Researcher: How does a nanobody grip helices that expose greasy side chains, with only a few charges and backbone groups to hold it in register? That is the problem posed by this phage tail assembly protein from Zooshikellaceae.

The target sequence is: MTTLNTVELKEPITRGKKTLDKISLREPRAGELRGLELMSIVRMDVNSLRILLPRISELNANEVDQLHPADLTKLASEITVFLAG

The starting nanobody, numbered sequentially along its chain, is: QVQLVESGGGLVQAGGSLRLSCAASGSISNFLLLGWYRQAPGKQRELVAAILRNGITVYADSVKGRFTISRDNAKNTVYLQMNSLKPGDTAVYYCNLLRREGGDLHAYWGQGTQVTVSS

The two are predicted to dock like this:
Amino acid sequence: MTTLNTVELKEPITRGKKTLDKISLREPRAGELRGLELMSIVRMDVNSLRILLPRISELNANEVDQLHPADLTKLASEITVFLAG
Amino acid sequence: QVQLVESGGGLVQAGGSLRLSCAASGSISNFLLLGWYRQAPGKQRELVAAILRNGITVYADSVKGRFTISRDNAKNTVYLQMNSLKPGDTAVYYCNLLRREGGDLHAYWGQGTQVTVSS
Repeated sequence: MTTLNTVELKEPITRGKKTLDKISLREPRAGELRGLELMSIVRMDVNSLRILLPRISELNANEVDQLHPADLTKLASEITVFLAG
Repeated sequence: QVQLVESGGGLVQAGGSLRLSCAASGSISNFLLLGWYRQAPGKQRELVAAILRNGITVYADSVKGRFTISRDNAKNTVYLQMNSLKPGDTAVYYCNLLRREGGDLHAYWGQGTQVTVSS
């Protein structure tokens, strides 16, 4: 069973003709964390999140770049929940 | 509501040690993250060390091997043991608690404690 956390975006983003207003995050496995330091995720390093989010959600890197800062922070906080178990 | 109170800061010579304490007004057993941040004059606040609910610890590269974060759940207190202090460690140190309340993640911050390391 894959654990998913759904995050509602304050500012939805556009994908073609569709709008993404909710993002599903799955719990990262070791493979998705490859090349990333836990400290960088916990401190909400934007470059690290830009790498991680496409691996564990429906977002691509360009869509991560479109996120409102508050939404990025919300997503990062939910990833920390996964890391804390 | 959780209130965080730091103590243990002060003036210390380079090479010395300090132990910072952060007392919480309530239980810390359900926290997701307890952290220590620092802010030097003219610099952004930076994460120094954190301990997650599951016991995982993370440290900034600049303090690895010198600083140790720990907790005492019975006393609702988190500690930062700082050894081999350097002038570059001079900063205000803030403790931080991240906890889910209701459905929201809430961050709590202390008022900060000054650490000054002289040459």

Modeller: All structures and binding outcomes here are computed, with none measured. Initially, the binder's CDR2 reaches target Leu38, Met39, Leu83 and Ala84. Framework Leu47 lies against target Met39, Val42 and Arg43, while CDR3 Arg100 forms a salt bridge with target Glu78.

Researcher: Binder Leu98 in CDR3 only grazes target Thr80. What does p.Leu98Arg do to predicted affinity?

Modeller: It raises it, making this mutant the current lead. Arg98 hydrogen-bonds to the backbone of target Val42, and binder Arg53 gains contact with Ala84. The longer, polar side chain probably reaches a partner that leucine cannot use.

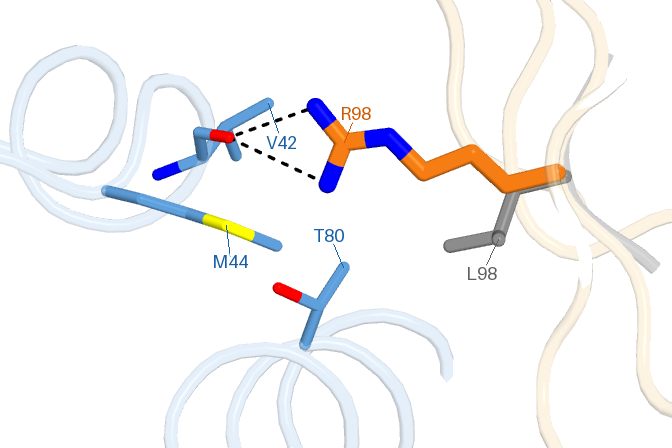
Mutation p.Leu98Arg near target Val42, Met44 and Thr80, with the old side chain gray, the new one orange and target residues blue. The close-ups each come from a single predicted structure, whose polar contacts are dashed; only those that persist from model to model count as bonds in the text.

Researcher: Binder Val58 in CDR2 rests on target Leu38, Met39 and Val42. Will the target be bound less tightly after p.Val58Leu?

Modeller: No, about equally tightly in the model, so the lead stays. Leucine meets the same residues, and this nonpolar patch apparently accepts either side chain.

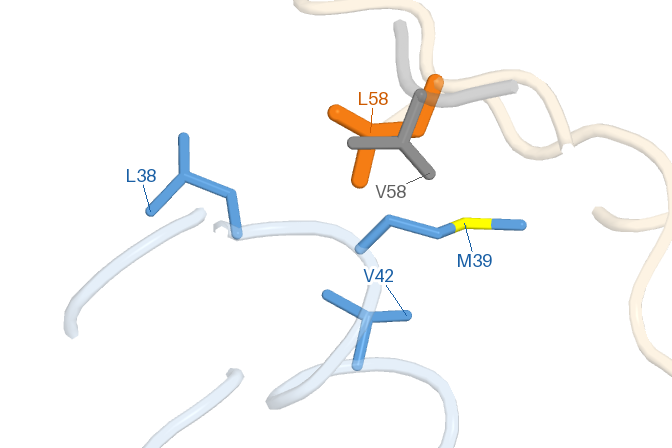
Mutation p.Val58Leu beside target Leu38, Met39 and Val42.

Researcher: In CDR2, Ala50 brushes target Val42, and Ile56 brushes Leu38 and Leu83. Do p.Ala50Val and p.Ile56Val together tighten or loosen the modelled complex?

Modeller: They loosen it greatly and are dropped. Val50 still only skims Val42, and Val56 has no lasting contact. Binder Leu47 loses target Arg43, and Leu52 loses Leu83. Neighbouring packing seems disturbed, though either mutation could be responsible.

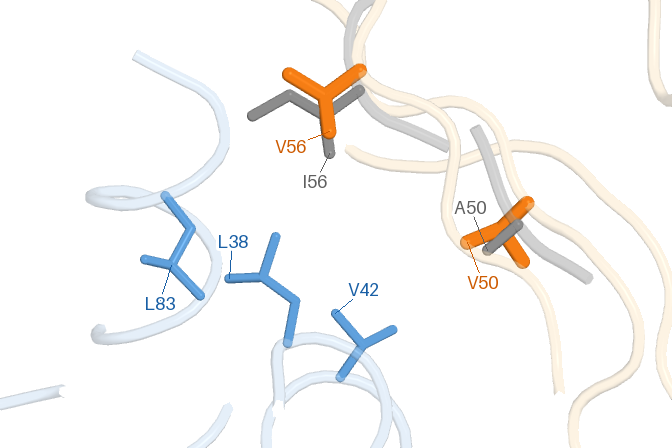
Mutations p.Ala50Val and p.Ile56Val near target Leu38, Val42 and Leu83.

Researcher: CDR3 Leu105 lies against target Ser77, Glu78 and Val81. With p.Leu105Phe, plus p.Val58Leu on its nonpolar patch, is binding tightened or loosened?

Modeller: Tightened, by the look of the prediction, and both mutations enter the lead. Each position keeps its partners, and binder Asp104 gains a salt bridge with target Lys74. Since Leu58 alone is neutral, the broader ring of Phe105 probably supplies the gain by covering more helix.

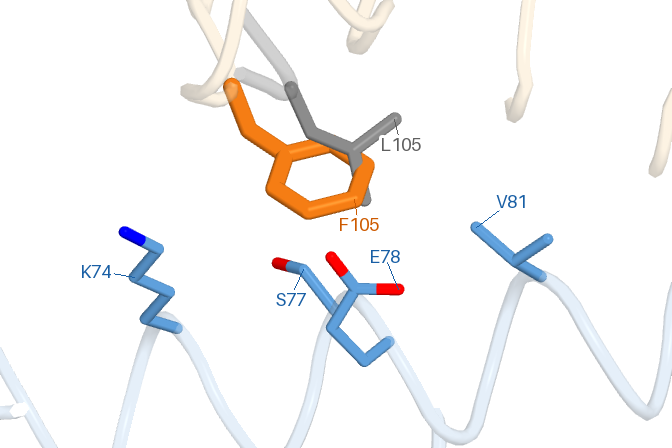
Mutation p.Leu105Phe beside target Lys74, Ser77, Glu78 and Val81.

Researcher: CDR2 Leu52 contacts target Leu83 and Ala84, while Leu58 covers Leu38, Met39 and Val42. Should p.Leu52Ile with p.Leu58Phe go into affinity maturation?

Modeller: No, the pair is predicted to undermine binding severely. Phe58 keeps its partners, but Ile52 loses Leu83. Binder Arg98 gains a hydrogen bond to target Ser77, and binder Asp61 moves away from the like-charged target Glu37, yet neither compensates. Shape may be the trouble, at either position.

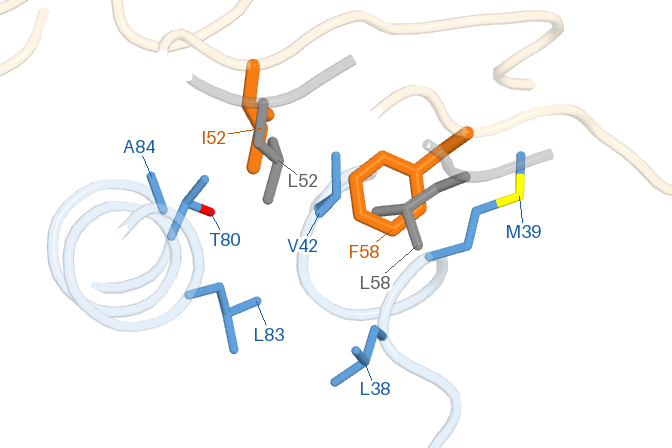
Mutations p.Leu52Ile and p.Leu58Phe among target Leu38, Met39, Val42, Leu83 and Ala84.

Researcher: CDR2 Asn54 touches target Ala84 and hydrogen-bonds to the backbone of Leu83 and Ala84. Phe105 covers Ser77, Glu78 and Val81. Is binding preserved with p.Asn54Pro and p.Phe105Leu?

Modeller: No, predicted binding falls sharply, with no reliable placement of the nanobody. Proline cannot donate hydrogen bonds and constrains the loop. That makes it a suspect, although the loss of the ring at 105 may contribute.

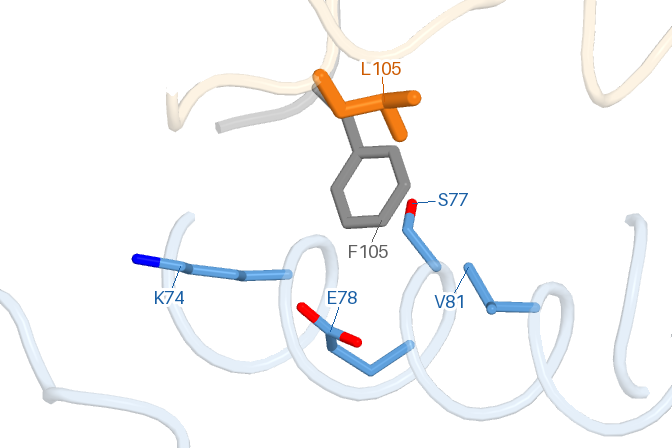
Mutation p.Phe105Leu, laid onto the lead's pose, beside target Lys74, Ser77, Glu78 and Val81.

Researcher: Binder Leu58 sits on target Leu38, Met39 and Val42, and Asp104 pairs with Lys74. What do p.Leu58Asp and p.Asp104Glu do to affinity?

Modeller: They lower predicted affinity steeply, leaving the binding geometry uncertain. Burying a carboxylate against nonpolar residues is costly, so I suspect Asp58 more than the charge-preserving Glu104, but neither is isolated.

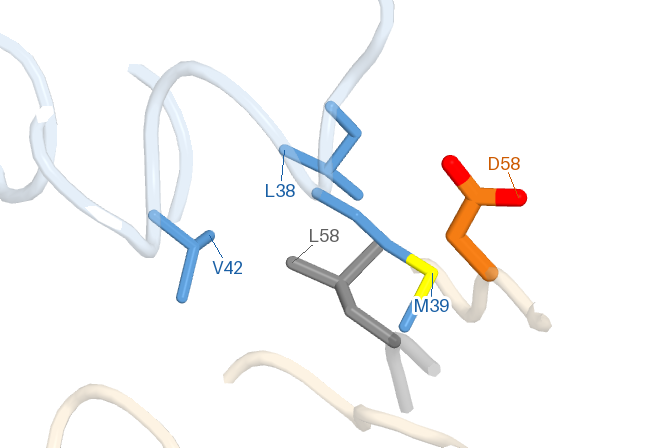
Mutation p.Leu58Asp beside target Leu38, Met39 and Val42.

Researcher: CDR1 Leu33 leans on target Val42. Will the target be bound less tightly after p.Leu33Phe?

Modeller: Yes, less tightly in the prediction, so the lead stands. Phe33 still meets Val42, but the bridge from binder Asp104 to target Lys74 disappears. The ring may shift the nanobody in this setting without finding new partners.

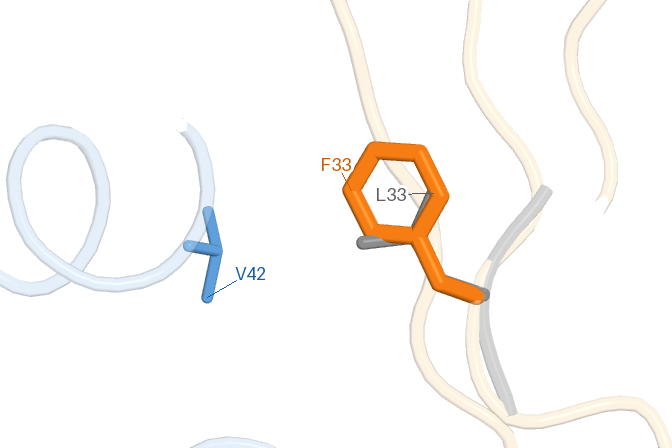
Mutation p.Leu33Phe beside target Val42.

Researcher: Binder Asn54 holds the backbone of target Leu83 and Ala84. In the model, does p.Asn54Trp tighten or loosen the complex?

Modeller: It loosens it drastically, and no dependable pose emerges. Asparagine's small amide probably suits the exposed backbone at the helix end, where a bulky indole cannot reproduce its hydrogen-bond geometry.

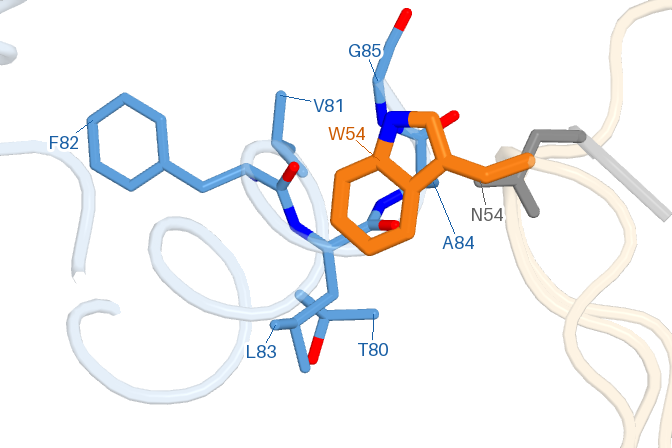
Mutation p.Asn54Trp, laid onto the lead's pose, near target Thr80 through Gly85.

Researcher: Binder Arg98 bonds to the backbone of target Val42 and touches Met44. With p.Arg98Met, plus p.Asn54Pro at the Leu83 and Ala84 backbone contact, is binding tightened or loosened?

Modeller: Much loosened, the prediction suggests, and the docking is unresolved. Both mutations remove hydrogen-bond donors, which plausibly matters, but their shares cannot be separated.

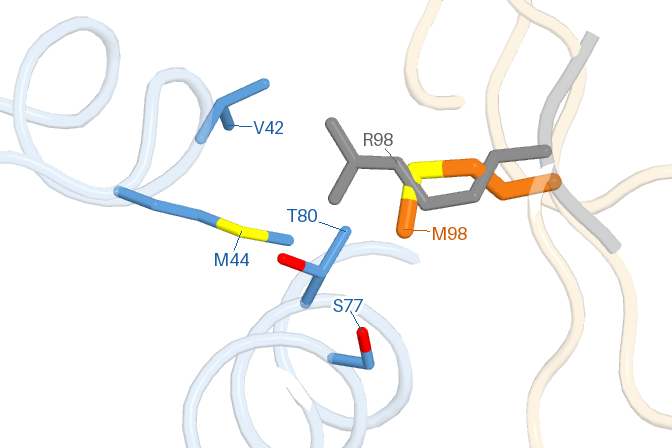
Mutation p.Arg98Met near target Val42, Met44, Ser77 and Thr80.

Researcher: CDR1 Leu32 rests on target Thr80 and Val81, and Asn54 grips Leu83 and Ala84. Should p.Leu32Met with p.Asn54Ser go into maturation?

Modeller: No, they seem to undermine modelled binding. Met32 keeps both partners, while Ser54 makes only a backbone-to-backbone hydrogen bond with Ala84. Binder Arg53 gains a bond to the backbone of target Gly85, but the Asp104 bridge goes. Serine may be too short to replace the amide, though methionine could share the blame.

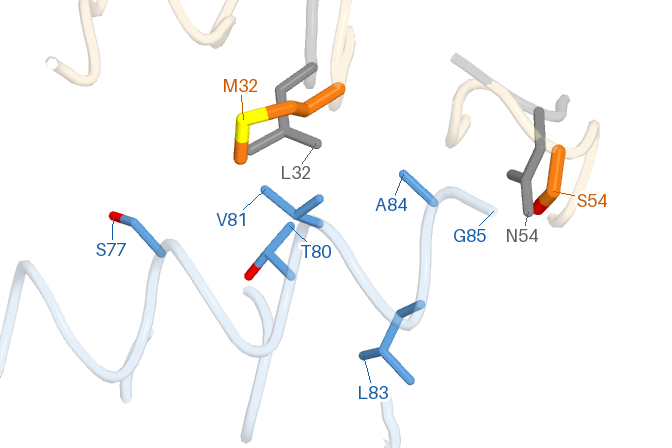
Mutations p.Leu32Met and p.Asn54Ser near target Thr80, Val81, Leu83, Ala84 and Gly85.

Researcher: Binder Leu52 nestles against target Leu83 and Ala84. Is binding preserved in the p.Leu52Tyr mutant?

Modeller: No, it is predicted to be greatly reduced, with no trustworthy arrangement of the complex. The space probably cannot take a large ring tipped with a hydroxyl.

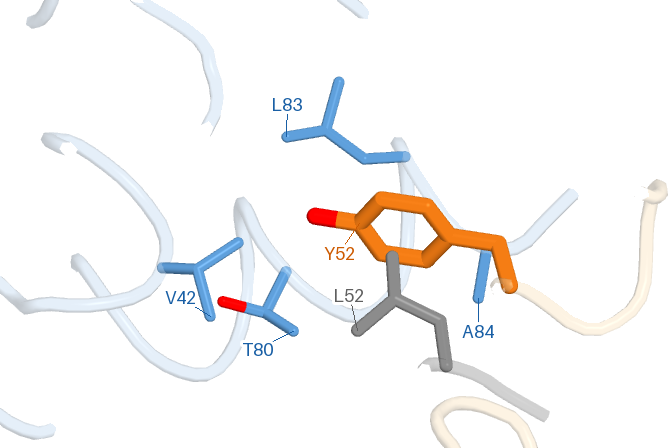
Mutation p.Leu52Tyr near target Val42, Thr80, Leu83 and Ala84.

Researcher: Binder Leu32 touches target Thr80 and Val81, and Leu33 touches Val42. What do p.Leu32Phe and p.Leu33Phe together do to affinity?

Modeller: They raise predicted affinity, and both join the current lead. The rings keep those partners. Binder Asn54 adds a backbone-to-backbone bond with target Ala84, and Asp61 moves away from Glu37, while Arg98's bond to Val42 and the Asp104 bridge are lost. Because Phe33 alone is unfavorable, either Phe32 drives the gain or the neighbouring rings fit better as a pair.

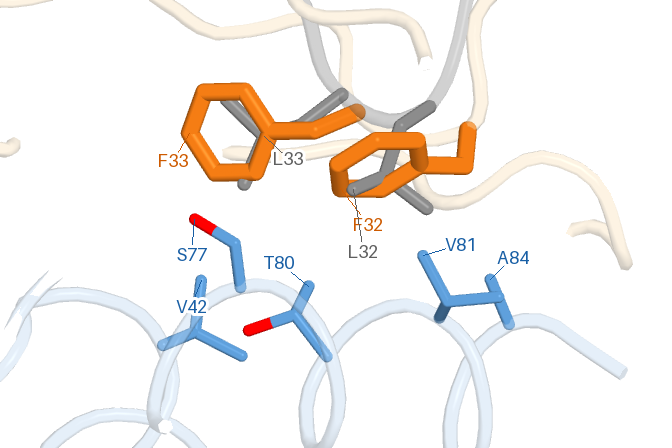
Mutations p.Leu32Phe and p.Leu33Phe near target Val42, Thr80 and Val81.

Researcher: In this lead, Leu52 still contacts target Leu83 and Ala84. Will the target be bound less tightly after p.Leu52Ile alone?

Modeller: Yes, far less tightly in the model. Ile52 keeps Ala84 but loses Leu83. The two side chains are isomers, so branching closer to the backbone probably spoils the fit.

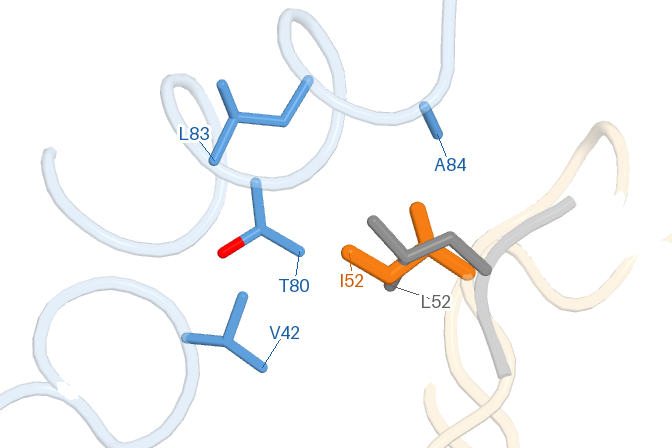
Mutation p.Leu52Ile near target Val42, Thr80, Leu83 and Ala84.

Researcher: Now combine p.Leu52Ile there with p.Leu58Phe, where leucine covers target Leu38, Met39 and Val42. On this lead, does the pair tighten or loosen the modelled complex?

Modeller: It loosens it markedly, and the lead is kept. Both positions retain their partners, including Leu83, and the Asp104 bridge returns, so the contacts do not explain the result. Ile52 is harmful enough alone that Phe58 cannot be judged.

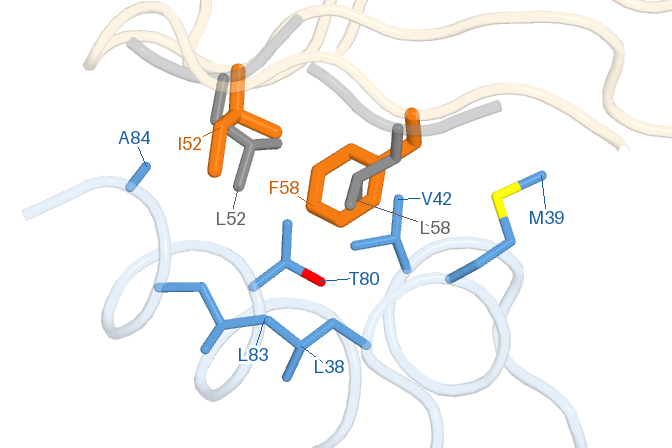
Mutations p.Leu52Ile and p.Leu58Phe among target Leu38, Met39, Val42, Leu83 and Ala84.

Researcher: Binder Phe33 meets target Val42, and Asn54 bonds to the Leu83 and Ala84 backbone. With p.Phe33Asn and p.Asn54Tyr, is binding tightened or loosened?

Modeller: Greatly loosened, going by the prediction, with no convincing docked position. Asn33 puts a polar group where a nonpolar contact belongs, and Tyr54 replaces the amide with a ring. Either could account for the loss.

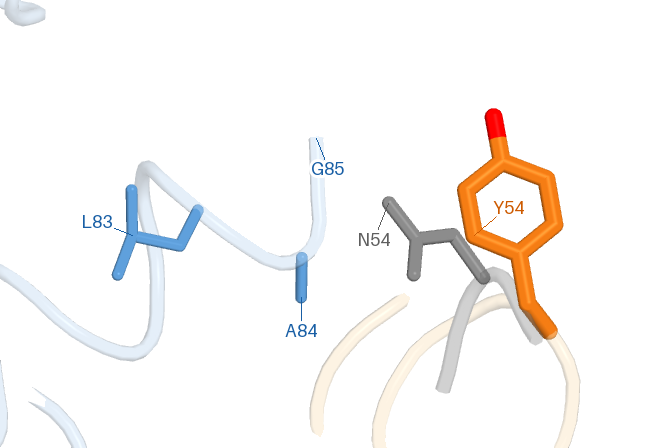
Mutation p.Asn54Tyr beside target Leu83, Ala84 and Gly85.

Researcher: Which design is best overall?

Modeller: The one carrying p.Leu32Phe, p.Leu33Phe, p.Val58Leu, p.Leu98Arg and p.Leu105Phe. Its predicted binding is far better than the start's, and its interface is modelled with confidence.

Its sequence is: QVQLVESGGGLVQAGGSLRLSCAASGSISNFFFLGWYRQAPGKQRELVAAILRNGITLYADSVKGRFTISRDNAKNTVYLQMNSLKPGDTAVYYCNLRRREGGDFHAYWGQGTQVTVSS

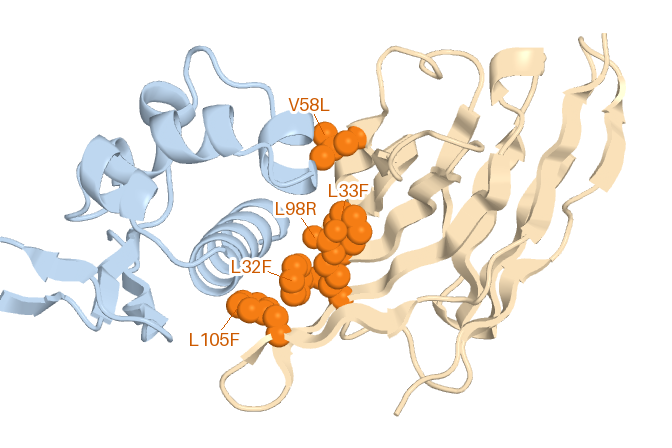
The final complex, with the target pale blue, the binder pale orange and side chains that differ from the start as orange spheres.

Researcher: So what does this target want from a binder?

Modeller: The predictions favor broad nonpolar coverage around a precisely fitted CDR2. Phenylalanines at binder 32 and 33, taken together, cover target Thr80, Val81 and Val42, and Phe105 spans Lys74, Ser77, Glu78 and Val81. Leu47 and an aliphatic residue at 58 cover the patch around target Met39. Position 52 calls for leucine, and 54 for asparagine, against target Leu83 and Ala84.

Arg100 keeps its salt bridge to target Glu78. Arginine is favored over leucine at 98, although its hydrogen bond does not persist, and the Asp104 bridge appears dispensable. The predictions argue against isoleucine or tyrosine at 52 and against replacing Asn54. More tentatively, they discourage a charge at 58, a polar residue at 33, and valines at both 50 and 56.